# Mutating an antibody against a plasmid stabilization system protein

A glutamate on a helix of the target, a plasmid stabilization system protein from Pseudomonadota, pairs with two arginines of the starting antibody at once. The rest of the site combines further glutamates with hydrophobic side chains and an accessible stretch of backbone. All structures here are computer models, and every effect on binding is predicted from them, not measured.

Target sequence: MAIALTTQITEQTLNIIQSFKAERIPLSEAEDFVSNLLEKAIVDIEANPLQYPIDQTALLLGVRLHRWLDPTGKYICLFRYLPATDEVILDIFANTKQDWLSLLYLVQISRP

Starting antibody Fv: VH: QVQLQQSGPRLVRPSQTLSLTCAISGDSVSNTRVAWSWIRQSPSRGLEWLGRTIYRGEWRNDYAVSVKSRITVNPDTSRNQFTLQLNSVTPEDTALYYCARYGFFIDERTFLYWGQGTLVTVSS VL: QSALTQPASVSGSPGQSITISCTGTSSDVENLEYVSWYQQHPDKAPKVLLYDVSKRPSGVSSRFSGSKSGNTASLTISGLQAEDQADYHCSSVVPNNRFVFGGGTKLTVL

The predicted pose of the binder on its target:
Amino acid sequence: MAIALTTQITEQTLNIIQSFKAERIPLSEAEDFVSNLLEKAIVDIEANPLQYPIDQTALLLGVRLHRWLDPTGKYICLFRYLPATDEVILDIFANTKQDWLSLLYLVQISRP
Amino acid sequence: QVQLQQSGPRLVRPSQTLSLTCAISGDSVSNTRVAWSWIRQSPSRGLEWLGRTIYRGEWRNDYAVSVKSRITVNPDTSRNQFTLQLNSVTPEDTALYYCARYGFFIDERTFLYWGQGTLVTVSS
Amino acid sequence: QSALTQPASVSGSPGQSITISCTGTSSDVENLEYVSWYQQHPDKAPKVLLYDVSKRPSGVSSRFSGSKSGNTASLTISGLQAEDQADYHCSSVVPNNRFVFGGGTKLTVL
């Protein structure tokens, strides 16, 4: 199994999702939602990161990232696989209906 | 804010089970972004990583080869703690035992938070 | 079991720079992965100085720097101070999600 890592950008994008949820539900429930979203992404992606396709929109912008879609189809995780170390970097989380393309700029400037 | 508080007996007889507890404040034992570990230190071996437990949708345990047949690390979500059990101890298991948190954050790929340490003596 | 070799002791005078090495010597450490360095004062838990070879956590002085070449990682302490007198440990990730530590180095500030 691969090992998934988060970055400051990952955590910021999860906090954005949490904040939108907290406008409609109690904060503790919004925190649980985001925790469960991250958990599901980790379970799925660590099992077989290469089964997930390269996101074509990000690729056109020069950013090569795999795309994970949650079971509801409402949330994505864009991530990189590092084959030399069998690691995954979970770059961003976003709602599919949000303009997440602006977040790719942050990923691009934070890459090692 | 994250603090690790250890407890457990300081004297254990040979062939018995060493049991230690690490209580967590400022974080959750089920935090998917971290691993909860046990590390020991002795004059003859220095620091020695023993094992860990991780919640990644399910609980996963990884153990050092040297203790794999005798060790168990157990999470306890209701008390927000995790425990070390080391079976069939010998005097060679005499050491200062630490619990520690390892991060799966790109900016915290290390053992950043440590418990206070518990000196365990294995002696007749 | 540990395949990381550190010198048992090093010494230096206040204001000097010193370097502590950490060398992988077995198949388990053919590559040093995610090297960390820890400082340990008597009767205290280890405190991380560097992780991922050369990165400093918040609050760690820039006098501590790290590098890696081949199978050897190095911790350099510049401008030695009396409070730098401590034990220093390196660590590496090894295959199958396990960790090893070096044997430790006692630094004496003269």

Numbering runs sequentially along each chain, without an antibody scheme. Binder residues are marked VH or VL, and unmarked residues belong to the target. The parent sequence is the best design so far.

## Variant 1: VH arginine 33 to tyrosine and tyrosine 55 to glutamine; VL glutamate 33 to arginine

VH Arg33 forms a salt bridge with Glu11 and rests against Leu38. VH Tyr55 hydrogen-bonds to Glu39, and VL Glu33 grazes Thr85. Do these mutations strengthen the binder's hold?

Result: No, predicted binding gets much weaker. No reliable pose emerges, possibly because two glutamates lose their original partners.

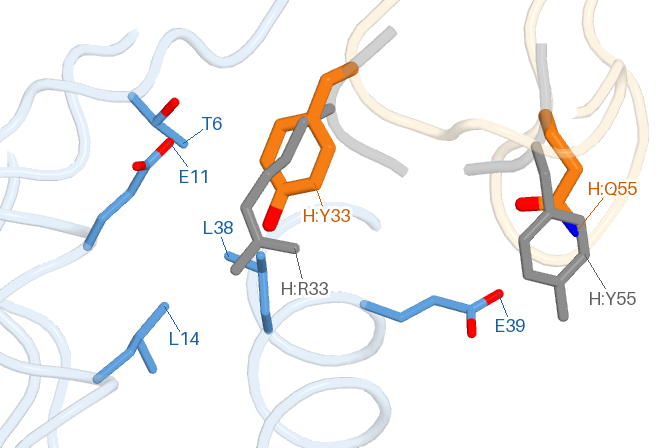
VH arginine 33 to tyrosine and tyrosine 55 to glutamine near Glu11 and Glu39, with old side chains gray, new ones orange and target residues blue. Only one of the repeated predictions is pictured each time, with dashes for its possible hydrogen bonds; the discussion ignores those that don't recur across predictions.

## Variant 2: VH arginine 56 to asparagine, glycine 57 to alanine, phenylalanine 105 to valine and arginine 109 to tyrosine

VH Arg56 pairs with Glu46, touches Ile42 and hydrogen-bonds to the Ala4 backbone. VH Arg109 pairs with Glu87 and touches Leu5, while the other two residues make marginal contact. Would these mutations raise or lower binding?

Result: Lower it sharply, the prediction says. The pose is uncertain, but removing two positive charges from this acidic site is a plausible cause.

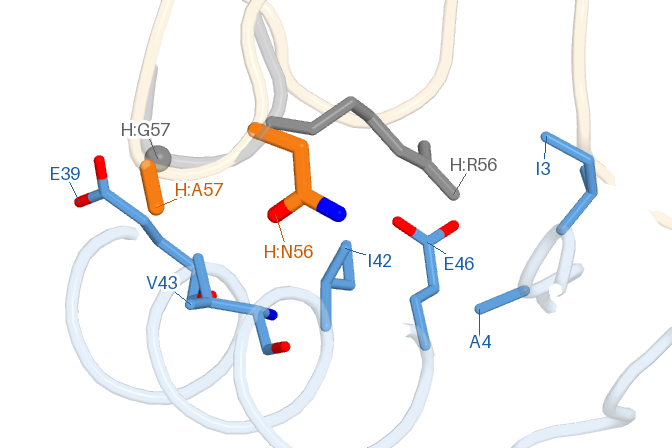
VH arginine 56 to asparagine and glycine 57 to alanine, overlaid on the parent pose near Ile42 and Glu46.

## Variant 3: VH arginine 56 to alanine and arginine 60 to lysine

Both arginines form salt bridges with Glu46. Is this variant an improvement?

Result: No, it is a large predicted step backward, with no dependable pose. Lysine keeps one charge but apparently cannot stand in for the pair.

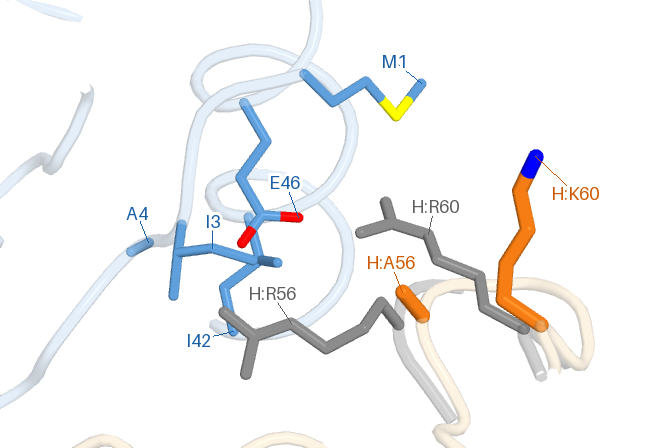
VH arginine 56 to alanine and arginine 60 to lysine, overlaid on the parent pose near Glu46.

## Variant 4: VH tyrosine 55 to tryptophan; VL asparagine 31 to alanine and asparagine 97 to lysine

VH Tyr55 lies against Glu39 and hydrogen-bonds to it. VL Asn31 has no steady contact, and VL Asn97 brushes Ile3. Could these mutations give a tighter hold?

Result: No, the predicted hold stays similar, so the parent sequence stands. VH Trp55 preserves both Glu39 contacts, and VL Lys97 reaches Ile3 and the Met1 backbone. VH Arg56 trades its Ala4 hydrogen bond for packing against Glu46, so gains and losses may cancel.

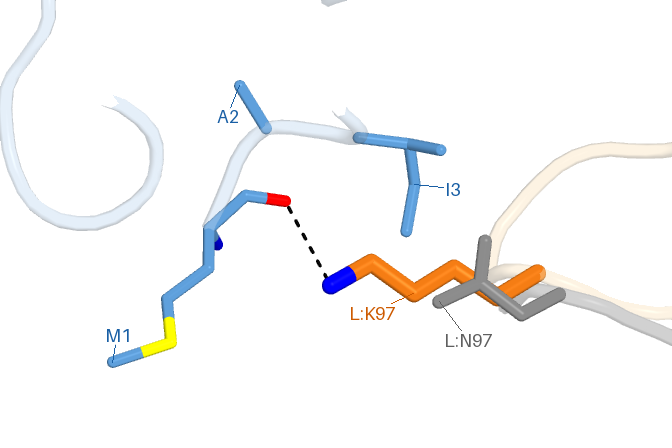
VL asparagine 97 to lysine beside Met1 and Ile3.

## Variant 5: VH tyrosine 55 to phenylalanine, arginine 56 to glutamine and arginine 60 to glutamine; VL tyrosine 34 to arginine

VH Tyr55 hydrogen-bonds to Glu39 and VL Tyr34 to Glu87, while both arginines pair with Glu46. Is this variant a stronger binder?

Result: No, it is predicted to be far weaker, and its placement is unresolved. Phenylalanine lacks the hydroxyl and glutamine the charge, which probably leaves Glu39 and Glu46 poorly matched.

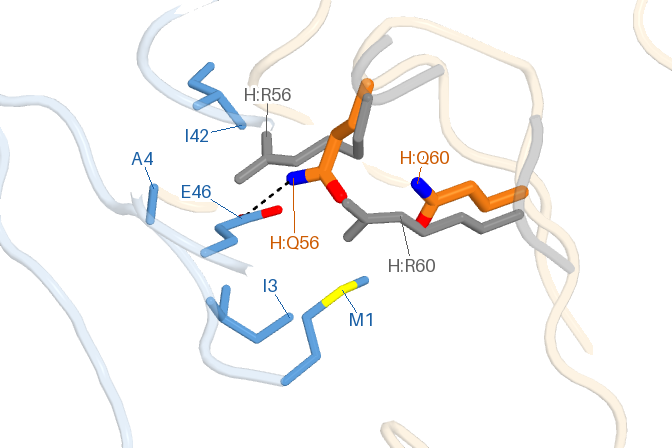
VH arginines 56 and 60 to glutamine near Ile42 and Glu46.

## Variant 6: VH arginine 56 to leucine; VL tyrosine 34 to asparagine

VH Arg56 contacts Ala4, Ile42 and Glu46, and VL Tyr34 leans on Glu87. Would these mutations be a step backward?

Result: Yes, predicted binding worsens greatly, with no trustworthy pose. Leucine cannot form a salt bridge, and asparagine may be too short to reach Glu87.

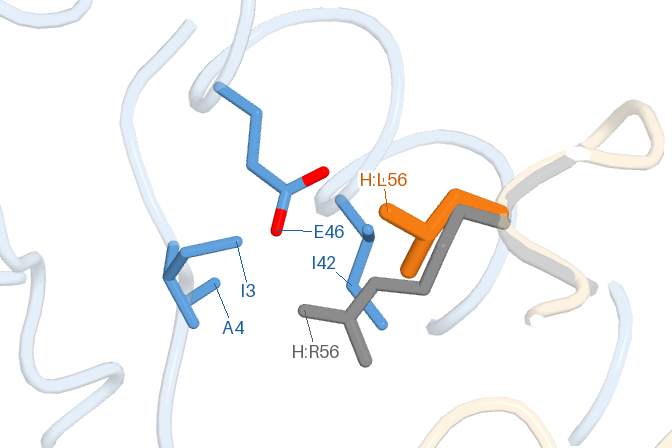
VH arginine 56 to leucine, overlaid on the parent pose near Ile42 and Glu46.

## Variant 7: VH arginine 33 to tyrosine, phenylalanine 104 to proline and phenylalanine 105 to leucine; VL tyrosine 34 to aspartate

VH Phe104 covers Ile3 and Leu5 and bonds backbone to backbone with Thr6, which VH Phe105 skims. VH Arg33 engages Glu11, and VL Tyr34 engages Glu87. Do these mutations strengthen binding?

Result: No, computed binding gets much weaker, and no clear pose forms. Proline lacks a backbone NH and may distort the loop, while aspartate may repel Glu87.

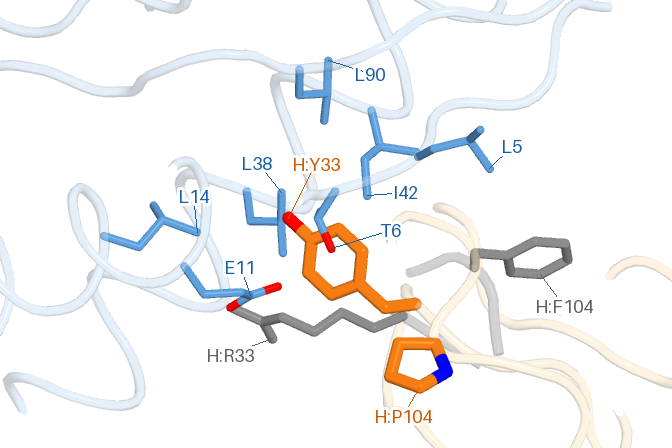
VH arginine 33 to tyrosine and phenylalanine 104 to proline, overlaid on the parent pose near Thr6 and Glu11.

## Variant 8: VH tyrosine 55 to tryptophan and phenylalanine 105 to asparagine; VL asparagine 97 to glutamine

VH Tyr55 bonds to Glu39, VH Phe105 skims Thr6 and Glu11, and VL Asn97 brushes Ile3. Would these mutations be expected to raise or lower binding?

Result: Raise it, most likely, and this becomes the parent sequence. VH Asn105 hydrogen-bonds to Thr6, and VL Gln97 settles against Ile3. VH Trp55 and VH Arg56 behave as in variant 4, which suggests the gain involves the other two mutations, though neither is isolated.

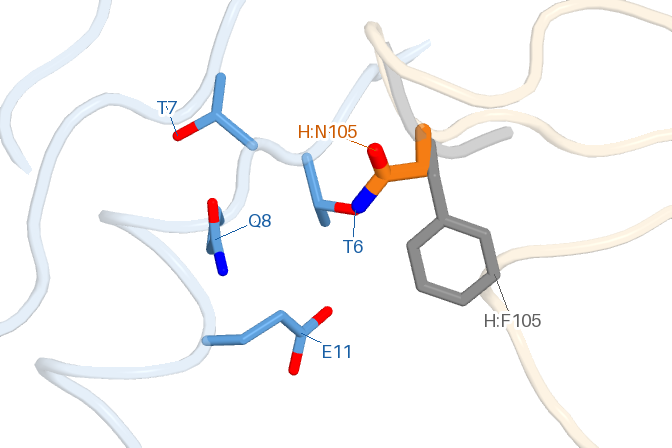
VH phenylalanine 105 to asparagine beside Thr6 and Glu11.

## Variant 9: VH asparagine 105 to serine; VL tyrosine 34 to lysine

VH Asn105 hydrogen-bonds to Thr6, and VL Tyr34 to Glu87. Is this variant an improvement over the parent sequence?

Result: Yes, a predicted improvement, and both mutations carry forward. VL Lys34 forms a salt bridge with Glu87, and VH Asp107 gains packing against Gln8. VH Ser105 loses the Thr6 bond, a cost the new charge pair may outweigh.

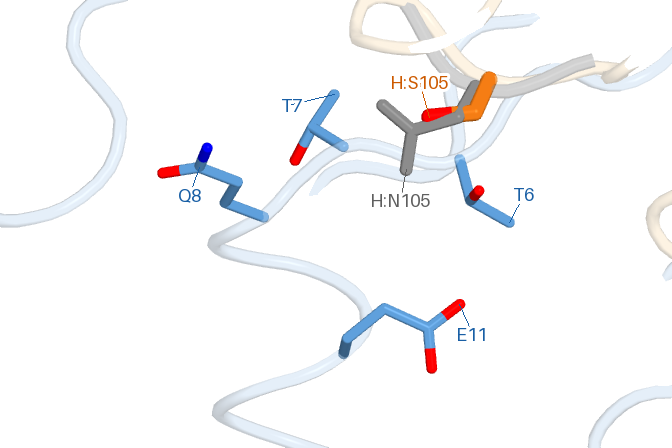
VH asparagine 105 to serine beside Thr6 and Gln8.

## Variant 10: VH phenylalanine 104 to leucine and serine 105 to phenylalanine; VL leucine 32 to glycine and lysine 34 to tyrosine

VH Phe104 contacts Ile3 and the Thr6 backbone, and VH Ser105 grazes Leu5 and Thr6. VL Leu32 has no lasting contact, while VL Lys34 pairs with Glu87. Could these mutations tighten the hold?

Result: No, the modelled hold is far looser. VH Leu104 keeps the backbone bond and VH Phe105 lies along Thr6 to Gln8, but VL Tyr34 engages Thr85 instead of Glu87. Losing that salt bridge, along with several VH contacts to Leu38 and Glu39, probably outweighs the added contacts.

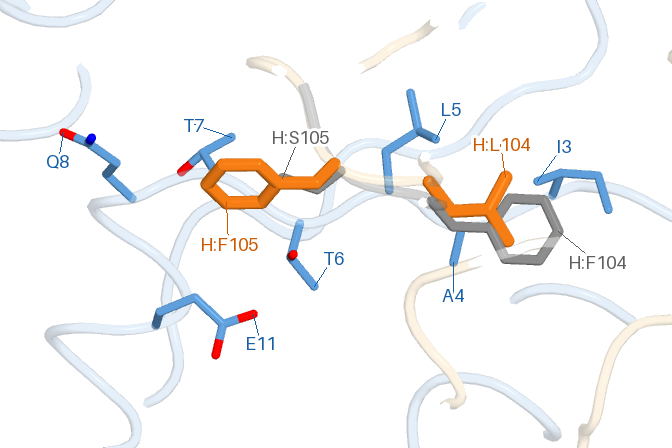
VH phenylalanine 104 to leucine and serine 105 to phenylalanine along Ile3 to Gln8.

## Variant 11: VH threonine 32 to valine, phenylalanine 104 to leucine, isoleucine 106 to valine and aspartate 107 to glutamate

VH Thr32 touches Glu39. The other three residues, in CDR-H3, run along Ile3 to Gln8 and hydrogen-bond to the backbone of Thr6 and Gln8. Is this variant a stronger binder?

Result: Yes, it is predicted to be stronger and becomes the parent sequence. VH Val32 contacts Leu38 and Ile42 as well as Glu39. VH Leu104 sits on Leu5, VH Val106 and VH Glu107 touch Thr7, and the backbone bonds persist. Swapping threonine's hydroxyl for a methyl plausibly suits the hydrophobic helix patch, but no mutation can be credited alone.

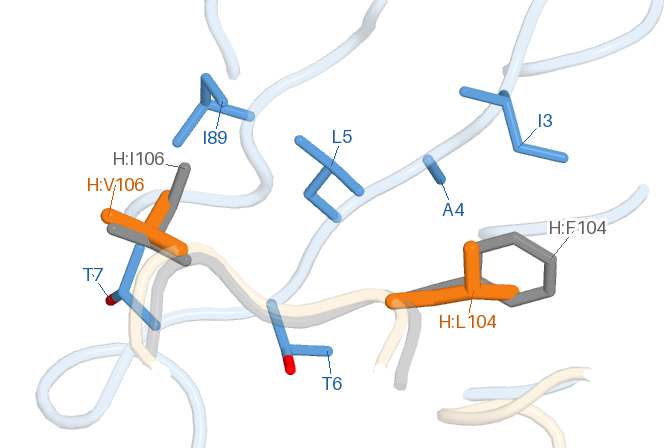
VH phenylalanine 104 to leucine and isoleucine 106 to valine near Leu5, Thr6 and Thr7.

## Variant 12: VH serine 105 to threonine and glutamate 107 to leucine

VH Ser105 grazes Leu5 and Thr6. VH Glu107 lies against Thr7 and Gln8, hydrogen-bonding to the latter's backbone. Would these mutations be a step backward?

Result: Yes, predicted binding worsens greatly. VH Thr105 remains marginal, and VH Leu107 keeps only the packing against Gln8. Its nonpolar side chain cannot hydrogen-bond, which may explain part of the drop.

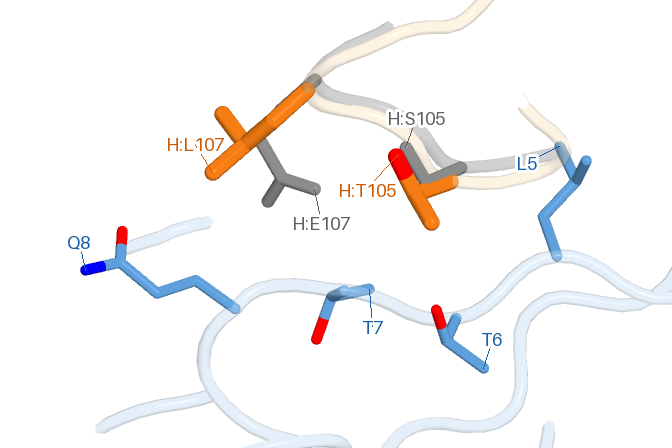
VH serine 105 to threonine and glutamate 107 to leucine along Leu5 to Gln8.

## Variant 13: VH valine 32 to glycine, glycine 57 to serine, arginine 60 to lysine and leucine 104 to isoleucine

VH Val32 covers the helix patch, and VH Gly57 skims Glu39 and Val43. VH Arg60 contacts Met1 and Glu46, while VH Leu104 meets Leu5 and Thr6. Do these mutations strengthen the hold?

Result: No, predicted binding gets much weaker. The pose shifts, and although VH Ser57 bonds to Glu39, VH Gly32 loses the helix, VH Lys60 the salt bridge and VH Ile104 the backbone bond. These losses probably compound one another.

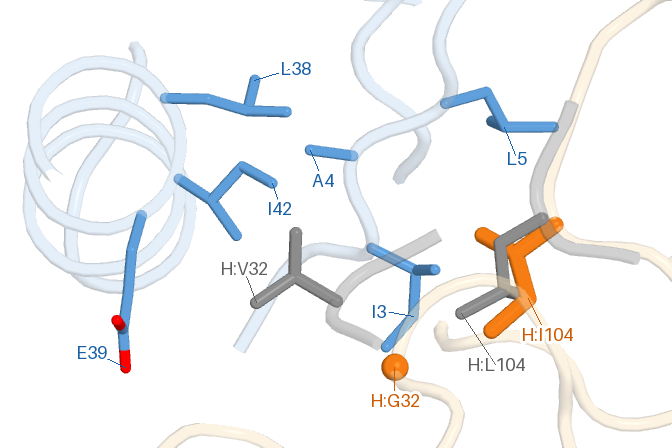
VH valine 32 to glycine and leucine 104 to isoleucine near Leu5, Leu38 and Ile42.

## Variant 14: VH arginine 33 to histidine and arginine 60 to tyrosine

VH Arg33 pairs with Glu11 and touches Leu38, while VH Arg60 pairs with Glu46 and touches Met1. Would these mutations be expected to raise or lower binding?

Result: Lower it, most likely by a lot. Both salt bridges vanish, and VH Val32 loses its helix contacts. Histidine, shorter and mostly neutral, seems a poor partner for Glu11.

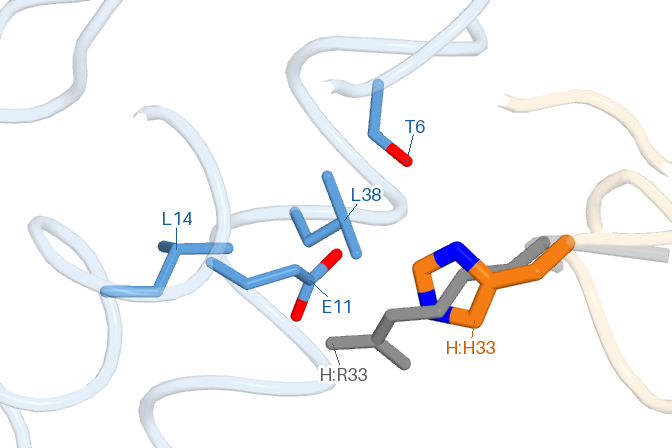
VH arginine 33 to histidine near Glu11 and Leu38.

## Variant 15: VH leucine 104 to valine and valine 106 to phenylalanine

Both residues bond to the Thr6 backbone, with side chains on Leu5 and Thr7 respectively. Is this variant an improvement?

Result: No, it is a large computed step backward. VH Phe106 adds contacts with Leu5 and Ile89, but VH Val104 loses its backbone bond, as isoleucine does in variant 13. Branching next to the backbone may disturb the pairing, and phenylalanine's bulk could contribute.

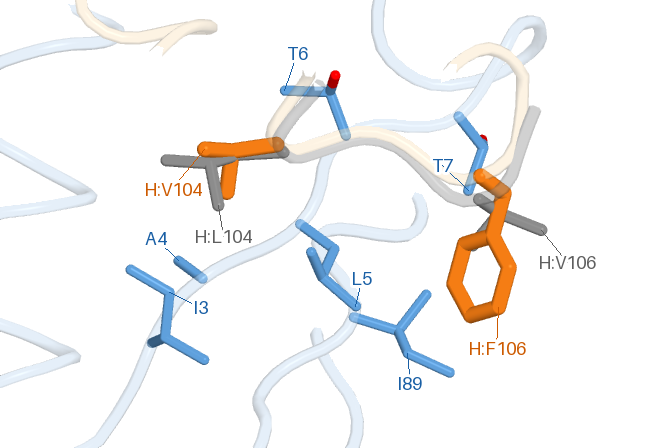
VH leucine 104 to valine and valine 106 to phenylalanine near Leu5, Thr6 and Ile89.

## Variant 16: VH arginine 60 to leucine; VL glutamine 97 to serine

VH Arg60 pairs with Glu46 and touches Met1, while VL Gln97 now only brushes Met1 and Ile3. Could these mutations give a tighter hold?

Result: No, the predicted hold stays similar, and neither is kept. VH Leu60 scarcely reaches Met1, and VL Ser97 has no steady contact. The lost salt bridge seems dispensable, perhaps because VH Arg56 still pairs with Glu46.

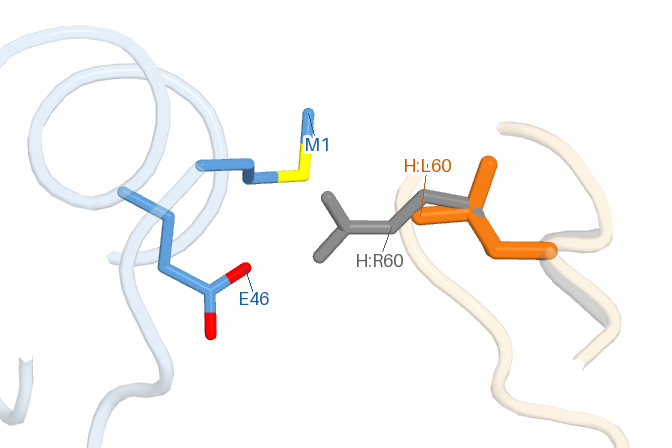
VH arginine 60 to leucine near Met1 and Glu46.

## The final design

Variant 11 is the best overall, with predicted binding far better than the starting antibody's. Its new residues are Val32, Trp55, Leu104, Ser105, Val106 and Glu107 in VH, and Lys34 and Gln97 in VL.

Final sequence: VH: QVQLQQSGPRLVRPSQTLSLTCAISGDSVSNVRVAWSWIRQSPSRGLEWLGRTIWRGEWRNDYAVSVKSRITVNPDTSRNQFTLQLNSVTPEDTALYYCARYGLSVEERTFLYWGQGTLVTVSS VL: QSALTQPASVSGSPGQSITISCTGTSSDVENLEKVSWYQQHPDKAPKVLLYDVSKRPSGVSSRFSGSKSGNTASLTISGLQAEDQADYHCSSVVPNQRFVFGGGTKLTVL

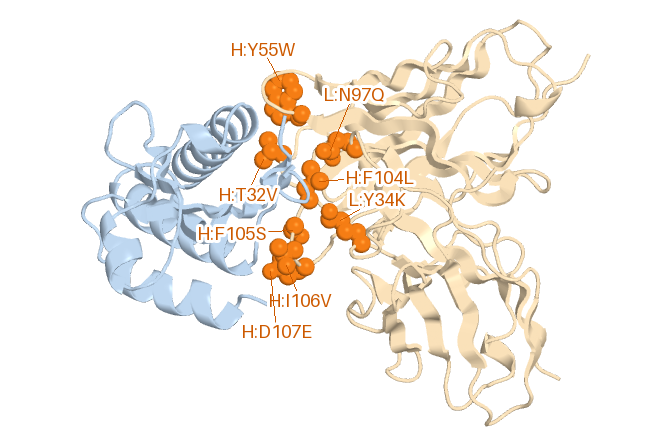
The final complex, with the target pale blue, the binder pale orange and the side chains changed from the start as orange spheres.

## What this target wants

The predictions favor long, positive side chains facing the glutamates: VH Arg33 for Glu11, VH Arg56 for Glu46, and VH Arg109 with VL Lys34 for Glu87. On the helix, they favor a small hydrophobic residue at VH 32 against Leu38 and Ile42, and an aromatic hydrogen-bond donor at VH 55 for Glu39.

In CDR-H3, they favor backbone pairing with Thr6 through VH Leu104 and VH Val106, a small polar residue such as serine at VH 105, and a hydrogen-bond acceptor at VH 107 for the Gln8 backbone.

They disfavor replacing VH Arg33 or VH Arg56, and placing proline, valine or isoleucine at VH 104, glycine at VH 32 or leucine at VH 107. VH 60 and VL 97 appear more tolerant. Every variant combines mutations, so each of these preferences remains an inference.